Designing a minibinder for a Gemmatimonadota response regulatory domain

This site poses a problem of mixed chemistry: oily helical side chains lie among charged groups and loops with exposed backbone. A binder must cover the oily surface while repaying any polar group it strips of water. The target is a response regulatory domain-containing protein from a Gemmatimonadota bacterium, and the binder has 80 residues and two main helices. All structures here are computed, so read every binding effect as a prediction rather than a measurement.

Target sequence: MANLLMIDDNPQTQKYLERIIRLRTKHVLDFAGDGAEGIEKMVAQRPDFIFLDLFLPGTDGFEFFAILRDHPATHNIPIAIHTAVPLDDVTQIRLRRIAYDALVEFPIEASELTRIIDNALKRNTSQTRKWVPPSV

Starting binder: SKEEERQRKIAAGLKILRALSKEYMPYEKQYFALLKERKETGDLNPPEINKKLRKVGAVLEKIPNKKAKVIYKLLDLMAQ

Here is the predicted structure of the unmutated complex.
């Protein structure tokens, strides 16, 4: 059981993911409709896995990703980039330059989605320790 | 209490972050509208459109830096 956070303002995508997670896993899924709500949710409860839409209203998704990867509290959280639309060439080039943990293109088969989540959670547990704040 | 102070800092930071996001959206729309207008002119260097692009662009450069600083501070509070 892991705490998943989806940062995406599209209710159809949210409903699609919610159905898969509820029916196929024991994970808990929460949603944020923009970057500010995403931060609010993270601060309230650190997620074990993030689904990130790069095209959020009022937020540069690539900049948001970069901050999460840079900050000690969040740099080890697996992040899947997700999309329901074909990405243009410029976006694909930018995407190749960041170290996301998975790319999820909807529609996606439920078993493939659960495998992506579980593999990312396994890699984080076996390859990196959980972040611990430095002693003061 | 320390937890009440932490929660006040989180709320203040989120308020600033939401305000910056609201400020950013109309400038972003204006910037892309100006780029489209410039493309439609066929002029490689239209002075009036470029002046507007520089003005709007300066705002768009400052807001993401401010947002990044606020987000980073909020994540610091996550670890406490």

Mutations always refer to the binder. Each round is compared with the running best, initially the starting design.

1. Would an L75M variant lose grip on the target? Yes, its predicted grip loosens greatly. L75, in helix 2, rests against target H71 and T74, whereas the methionine variant finds no reliable binding arrangement. Leucine's compact, branched shape may matter more than oiliness alone. L75 stays.

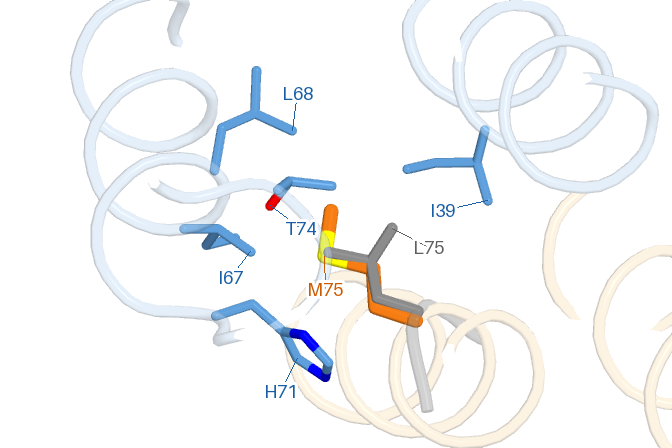
L75M, with the old side chain gray, the new one orange, and target residues, including H71 and T74, blue. Throughout, dashed lines are the polar contacts of just the one model drawn; only those that persist from model to model count as bonds in the text.

2. Are Y24E, K67Y and Y72Q together beneficial, detrimental or neutral? Neutral, in the prediction. Position 24, in helix 1, only grazes target G58 either way. In helix 2, Y67 keeps lysine's hydrogen bond to target T59 but loses the one to the G58 backbone, which binder S21 picks up. Q72 still touches target H71, without the backbone hydrogen bond. Gains and losses may cancel, and nothing is kept.

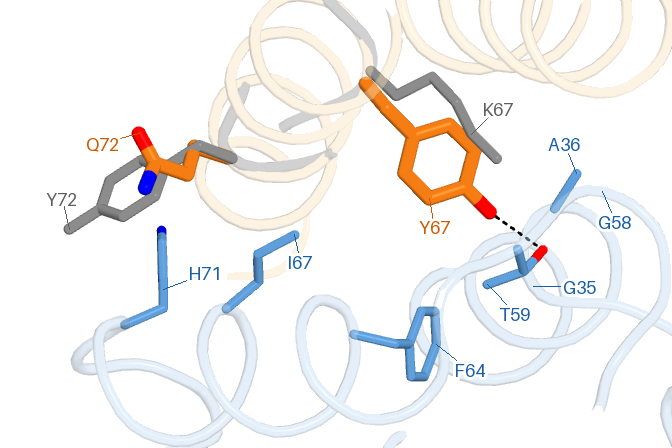
K67Y and Y72Q near target G58, T59 and H71.

3. Would skipping L75I mean missing a better binder? No, predicted binding falls sharply. Leucine's fit against target H71 and T74 gives way to a complex that cannot be modeled confidently. Isoleucine is the same size but branches nearer the backbone, again suggesting a demand for shape. L75 stays.

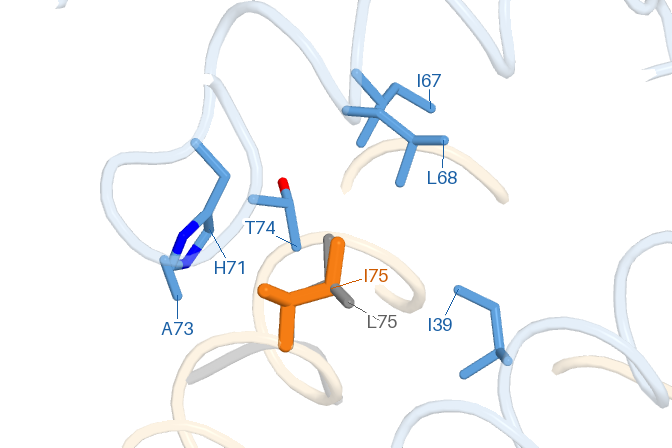
L75I near target I39, H71 and T74.

4. Do R6D and Y72Q strengthen, weaken or preserve binding? They preserve it, by this estimate. R6, early in helix 1, merely brushes target V43, and aspartate makes no lasting contact. Q72 gives up tyrosine's packing on target H71 but retains the backbone hydrogen bond, so the ring seems dispensable. Neither is adopted.

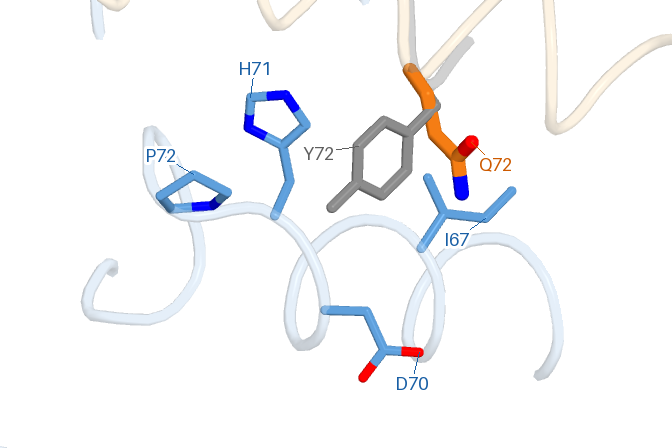
Y72Q near target D70, H71 and P72.

5. Would K67Q loosen the binder's hold? No, the modeled hold tightens. Glutamine keeps the hydrogen bond to the target G58 backbone and loses the one to T59, while binder P64 settles against target D60. The contacts alone do not explain the gain, though a neutral amide may be cheaper to bury than a charge. This becomes the running best.

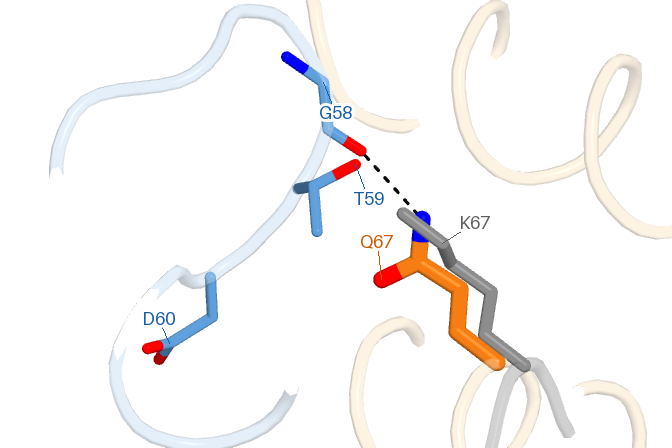
K67Q beside target G58, T59 and D60.

6. Is the pairing of E28Q and Y72R helpful, harmful or neutral? Helpful, as computed. E28, in helix 1, hardly reaches target G58, but Q28 hydrogen-bonds to the backbone of target L56 and G58. An amide can donate to backbone carbonyls, which a charged glutamate cannot. R72 retains tyrosine's contacts with target H71, while binder P64 loses its packing and D76 a backbone bond. The mutations cannot be credited separately, and both enter the running best.

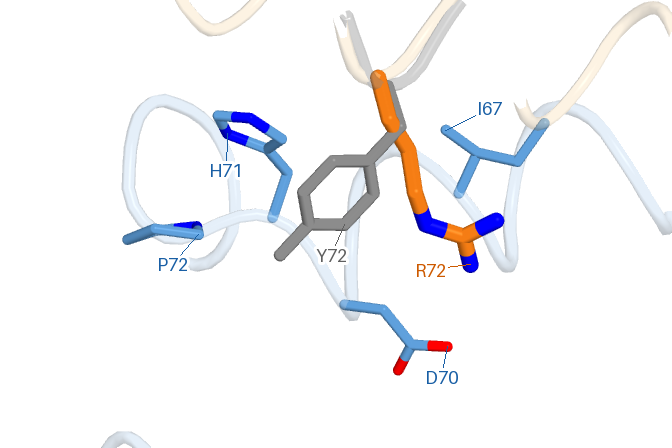
Y72R near target D70, H71 and P72.

7. Would passing over I10Y with L75H forfeit an improvement? No, binding is expected to decline steeply. Y10, in helix 1, keeps isoleucine's contact with target V43 and adds P134, and H75 still meets target H71 and T74. However, binder M78 leaves target M42 and R46, and R72 loses its backbone bond. New hydrogen bonds to the target's tail apparently cannot compensate. Both are discarded.

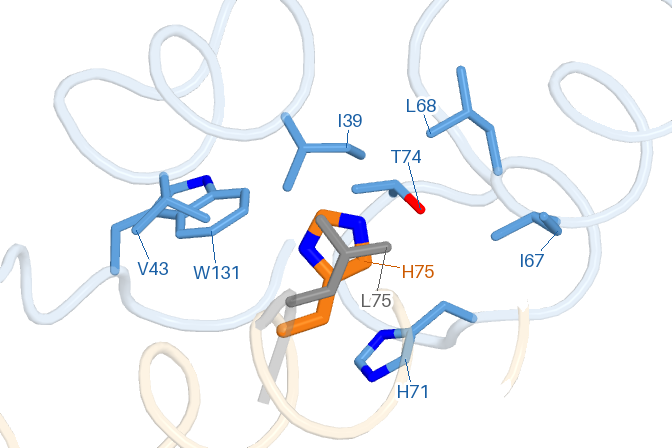
L75H near target I39, H71, T74 and W131.

8. What is the best estimate for Q67F with A79G: stronger, weaker or unchanged binding? Weaker, by this estimate. Phenylalanine cannot replace glutamine's hydrogen bond to the target G58 backbone and only skims that loop. Position 79, in the binder's closing loop, has no lasting contact either way. The lost bond is a plausible cause, though glycine's flexibility may contribute. Neither is kept.

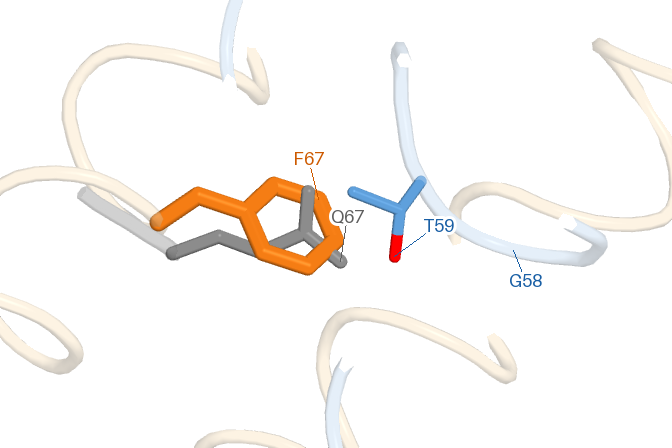
Q67F beside target G58 and T59.

9. Would a K55A variant lose its grip? No, the predicted grip stays about the same. Neither side chain at this helix 2 position engages the target, and a new hydrogen bond from binder R6 to the target V43 backbone brings no clear benefit. K55 stays.

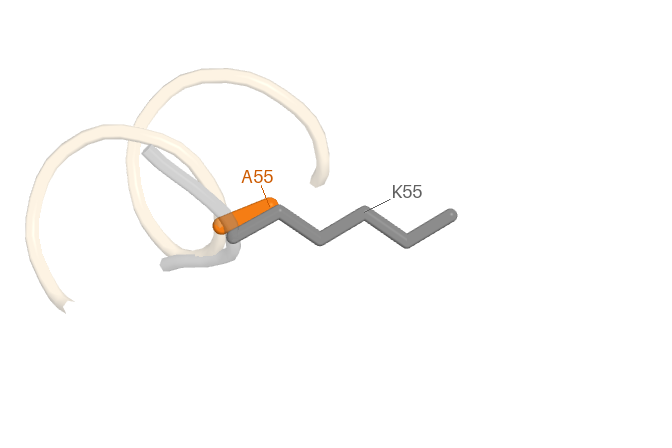
K55A, with no target residue close enough to draw.

10. Should L14K with L75I be called beneficial, detrimental or neutral? Strongly detrimental, in the model. K14, in helix 1, lies against target E40 as leucine does, without forming a salt bridge. I75 adds target I39 to its contacts, but binder L17 leaves I39 and binder I10 leaves target V43. L75I alone is already costly, so lysine's share is unclear. Both are dropped.

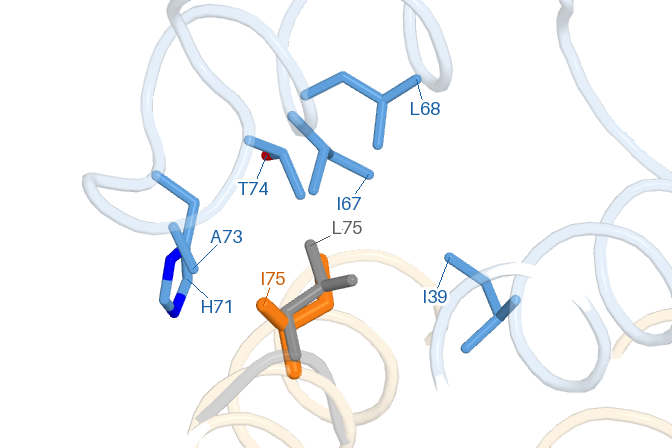
L75I near target I39, L68, H71 and T74.

11. Would leaving out the combination L14N, I71L and A79L mean missing a better binder? No, predicted binding declines. Position 14 shifts from target E40 to A36. In helix 2, L71 covers target I39, F64 and I67 just as isoleucine does, and L79 newly reaches target H71, P72 and A73. Meanwhile, binder L17 loses target I39 and L75 loses target T74. Disturbed packing may outweigh the additions, and none is retained.

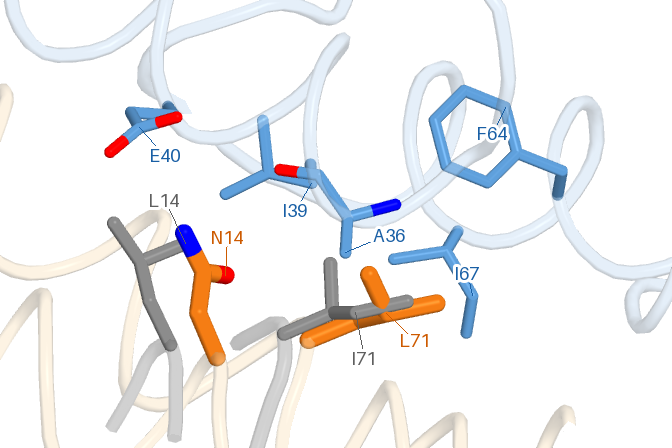
I71L and L14N near target A36, I39, E40, F64 and I67.

12. Does M78W strengthen, weaken or preserve binding? It weakens it, according to the prediction. From the closing loop, both side chains touch target M42, V43, R46, A73 and T74, and tryptophan adds a hydrogen bond to the V43 backbone. Yet binder M25 loses target G58, and R72 loses its backbone bond. The rigid ring may shift the binder where flexible methionine adapts. M78 stays.

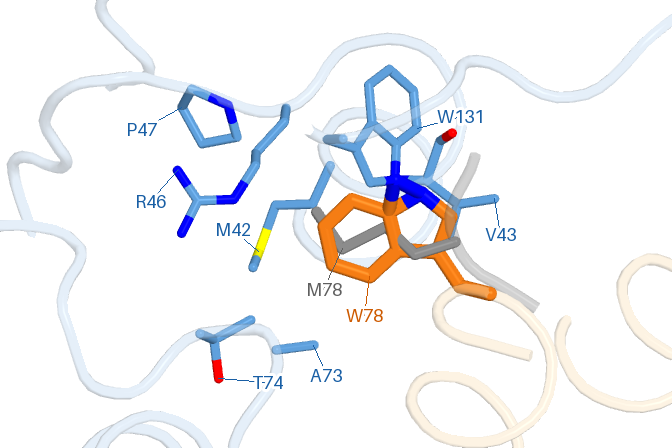
M78W among target M42, V43, R46, A73 and T74.

13. Would M25Y cost the binder any grip? No, its computed grip is about the same. Either side chain reaches from helix 1 to target P57 and G58, suggesting that this loop surface accepts a chain or a ring. M25 stays.

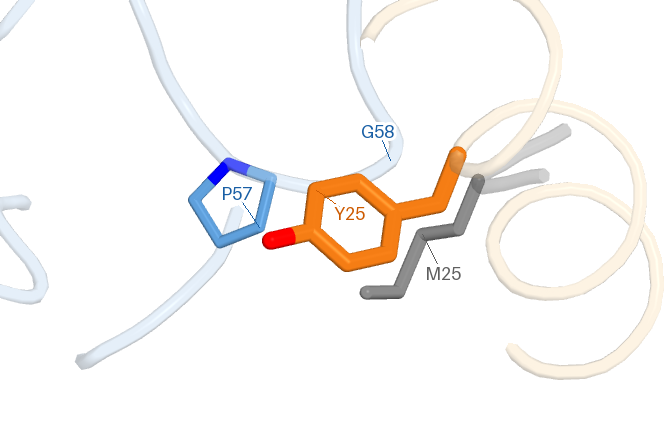
M25Y beside target P57 and G58.

14. Taken together, are Y27F, E40A and P64G favorable, unfavorable or neutral? Favorable, as modeled. Binder positions 27 and 40, in helix 1, have no lasting target contact before or after, and G64, in helix 2, loses proline's faint touch on target E63. Binder Q67 gains a hydrogen bond to target T59, while M25 leaves target G58. The effect may be indirect, through how the helices sit, and no single mutation can be credited. All three join the running best.

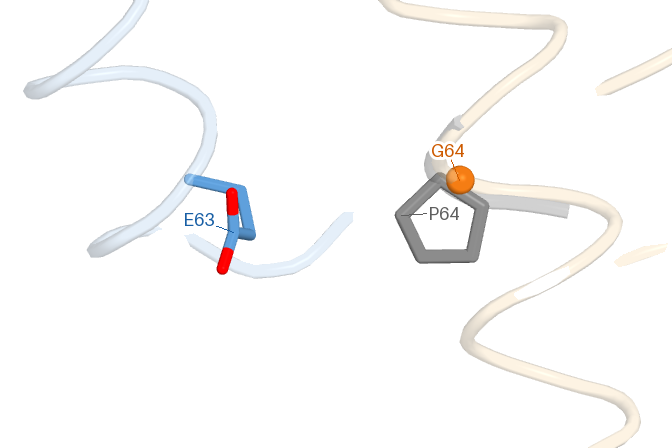
P64G near target E63.

15. Would setting I71W aside mean overlooking a tighter binder? No, it is predicted to bind less well. Tryptophan keeps isoleucine's contacts with target I39, F64 and I67 and spreads onto T59, D60 and E63. But binder Q28 and Q67 lose their hydrogen bonds to target T59, and L17 leaves target I39. The ring probably crowds its neighbors. I71 stays.

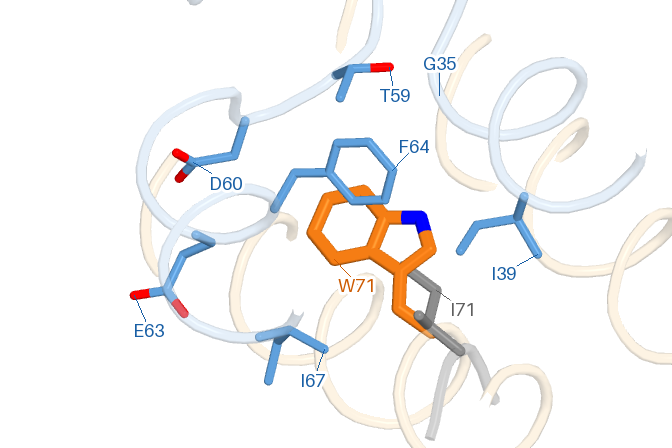
I71W among target I39, T59, D60, E63, F64 and I67.

16. Do Y24H and F32R raise, lower or preserve affinity? They preserve it, by this estimate. Histidine lies on target G58 and T59 just as tyrosine does. Further along helix 1, F32 has no lasting contact and arginine only brushes target F55 and L56. Binder L75 gains target I39 without evident benefit. Neither mutation is kept.

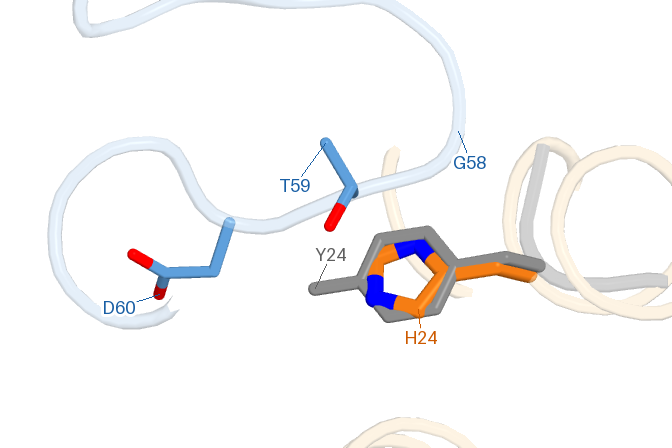
Y24H beside target G58, T59 and D60.

17. Would a Q28H variant hold the target less firmly? Yes, its predicted hold loosens. Glutamine hydrogen-bonds to the backbone of target L56, G58 and T59, which histidine only grazes. Binder contacts also shift from target V43 and M42 toward the target's tail. The amide's reach and geometry seem to matter beyond simple polarity. Q28 stays.

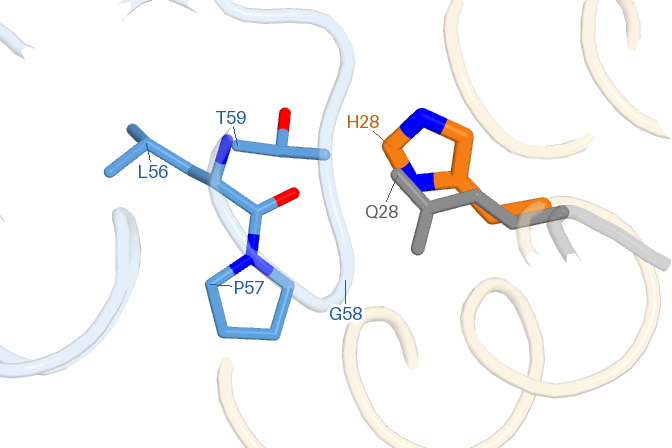
Q28H beside target L56, P57, G58 and T59.

18. Is I10F with L75I beneficial, detrimental or neutral? Detrimental, in the prediction. F10 adds target E40 to isoleucine's contact with V43, and I75 adds target I39. However, binder R72 loses hold of target H71, and M78 leaves target T74. The penalty is milder than in the other L75I rounds, although the contacts do not show why. Both are discarded.

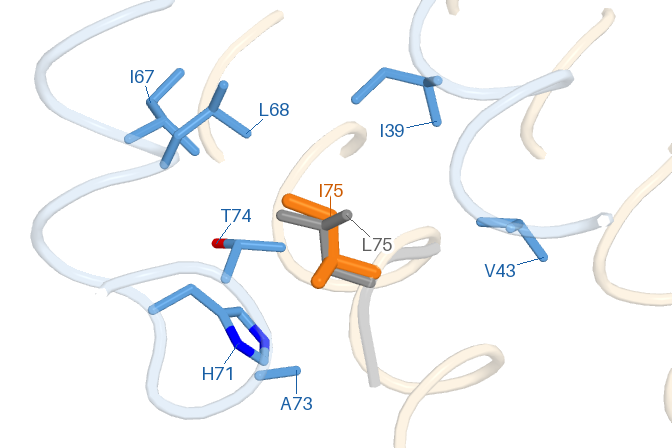
L75I near target I39, V43, H71 and T74.

The overall best is the round 14 design, carrying Y27F, E28Q, E40A, P64G, K67Q and Y72R. Its interface is modeled confidently, and it is predicted to bind far better than the start.

Final binder: SKEEERQRKIAAGLKILRALSKEYMPFQKQYFALLKERKATGDLNPPEINKKLRKVGAVLEKIGNKQAKVIRKLLDLMAQ

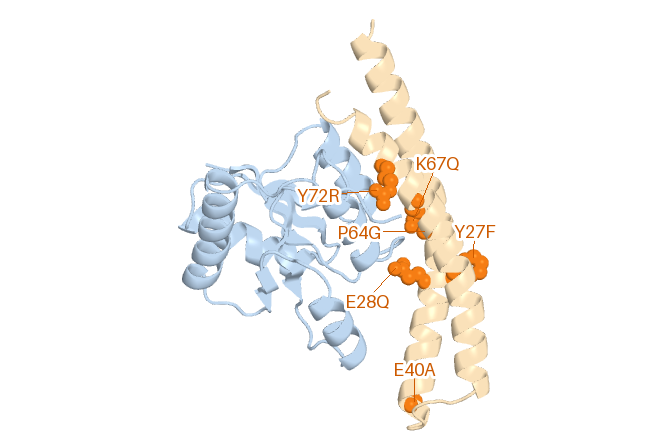
The final complex, with the target pale blue, the binder pale orange, and side chains that differ from the start as orange spheres.

The predictions favor a closely fitted hydrophobic core. Binder I10, L17, A68, I71 and L74 cover the patch formed by target A36, I39, V43, F64 and I67. Leucine at binder position 75 suits target H71 and T74, and flexible methionine at 78 suits the surface around target M42 and R46.

Beside that core, the models favor glutamines at binder positions 28 and 67, hydrogen-bonding to the target's L56 to T59 loop. Binder R18 forms a salt bridge with target E40, and R72 and D76 engage target H71. Binder positions 24, 25, 55 and 72 appear more tolerant of change.

The predictions argue against replacing L75, putting tryptophan at binder positions 71 or 78, or giving up hydrogen bonds to the target loop. Extra contact is not expected to help when it displaces the existing fit.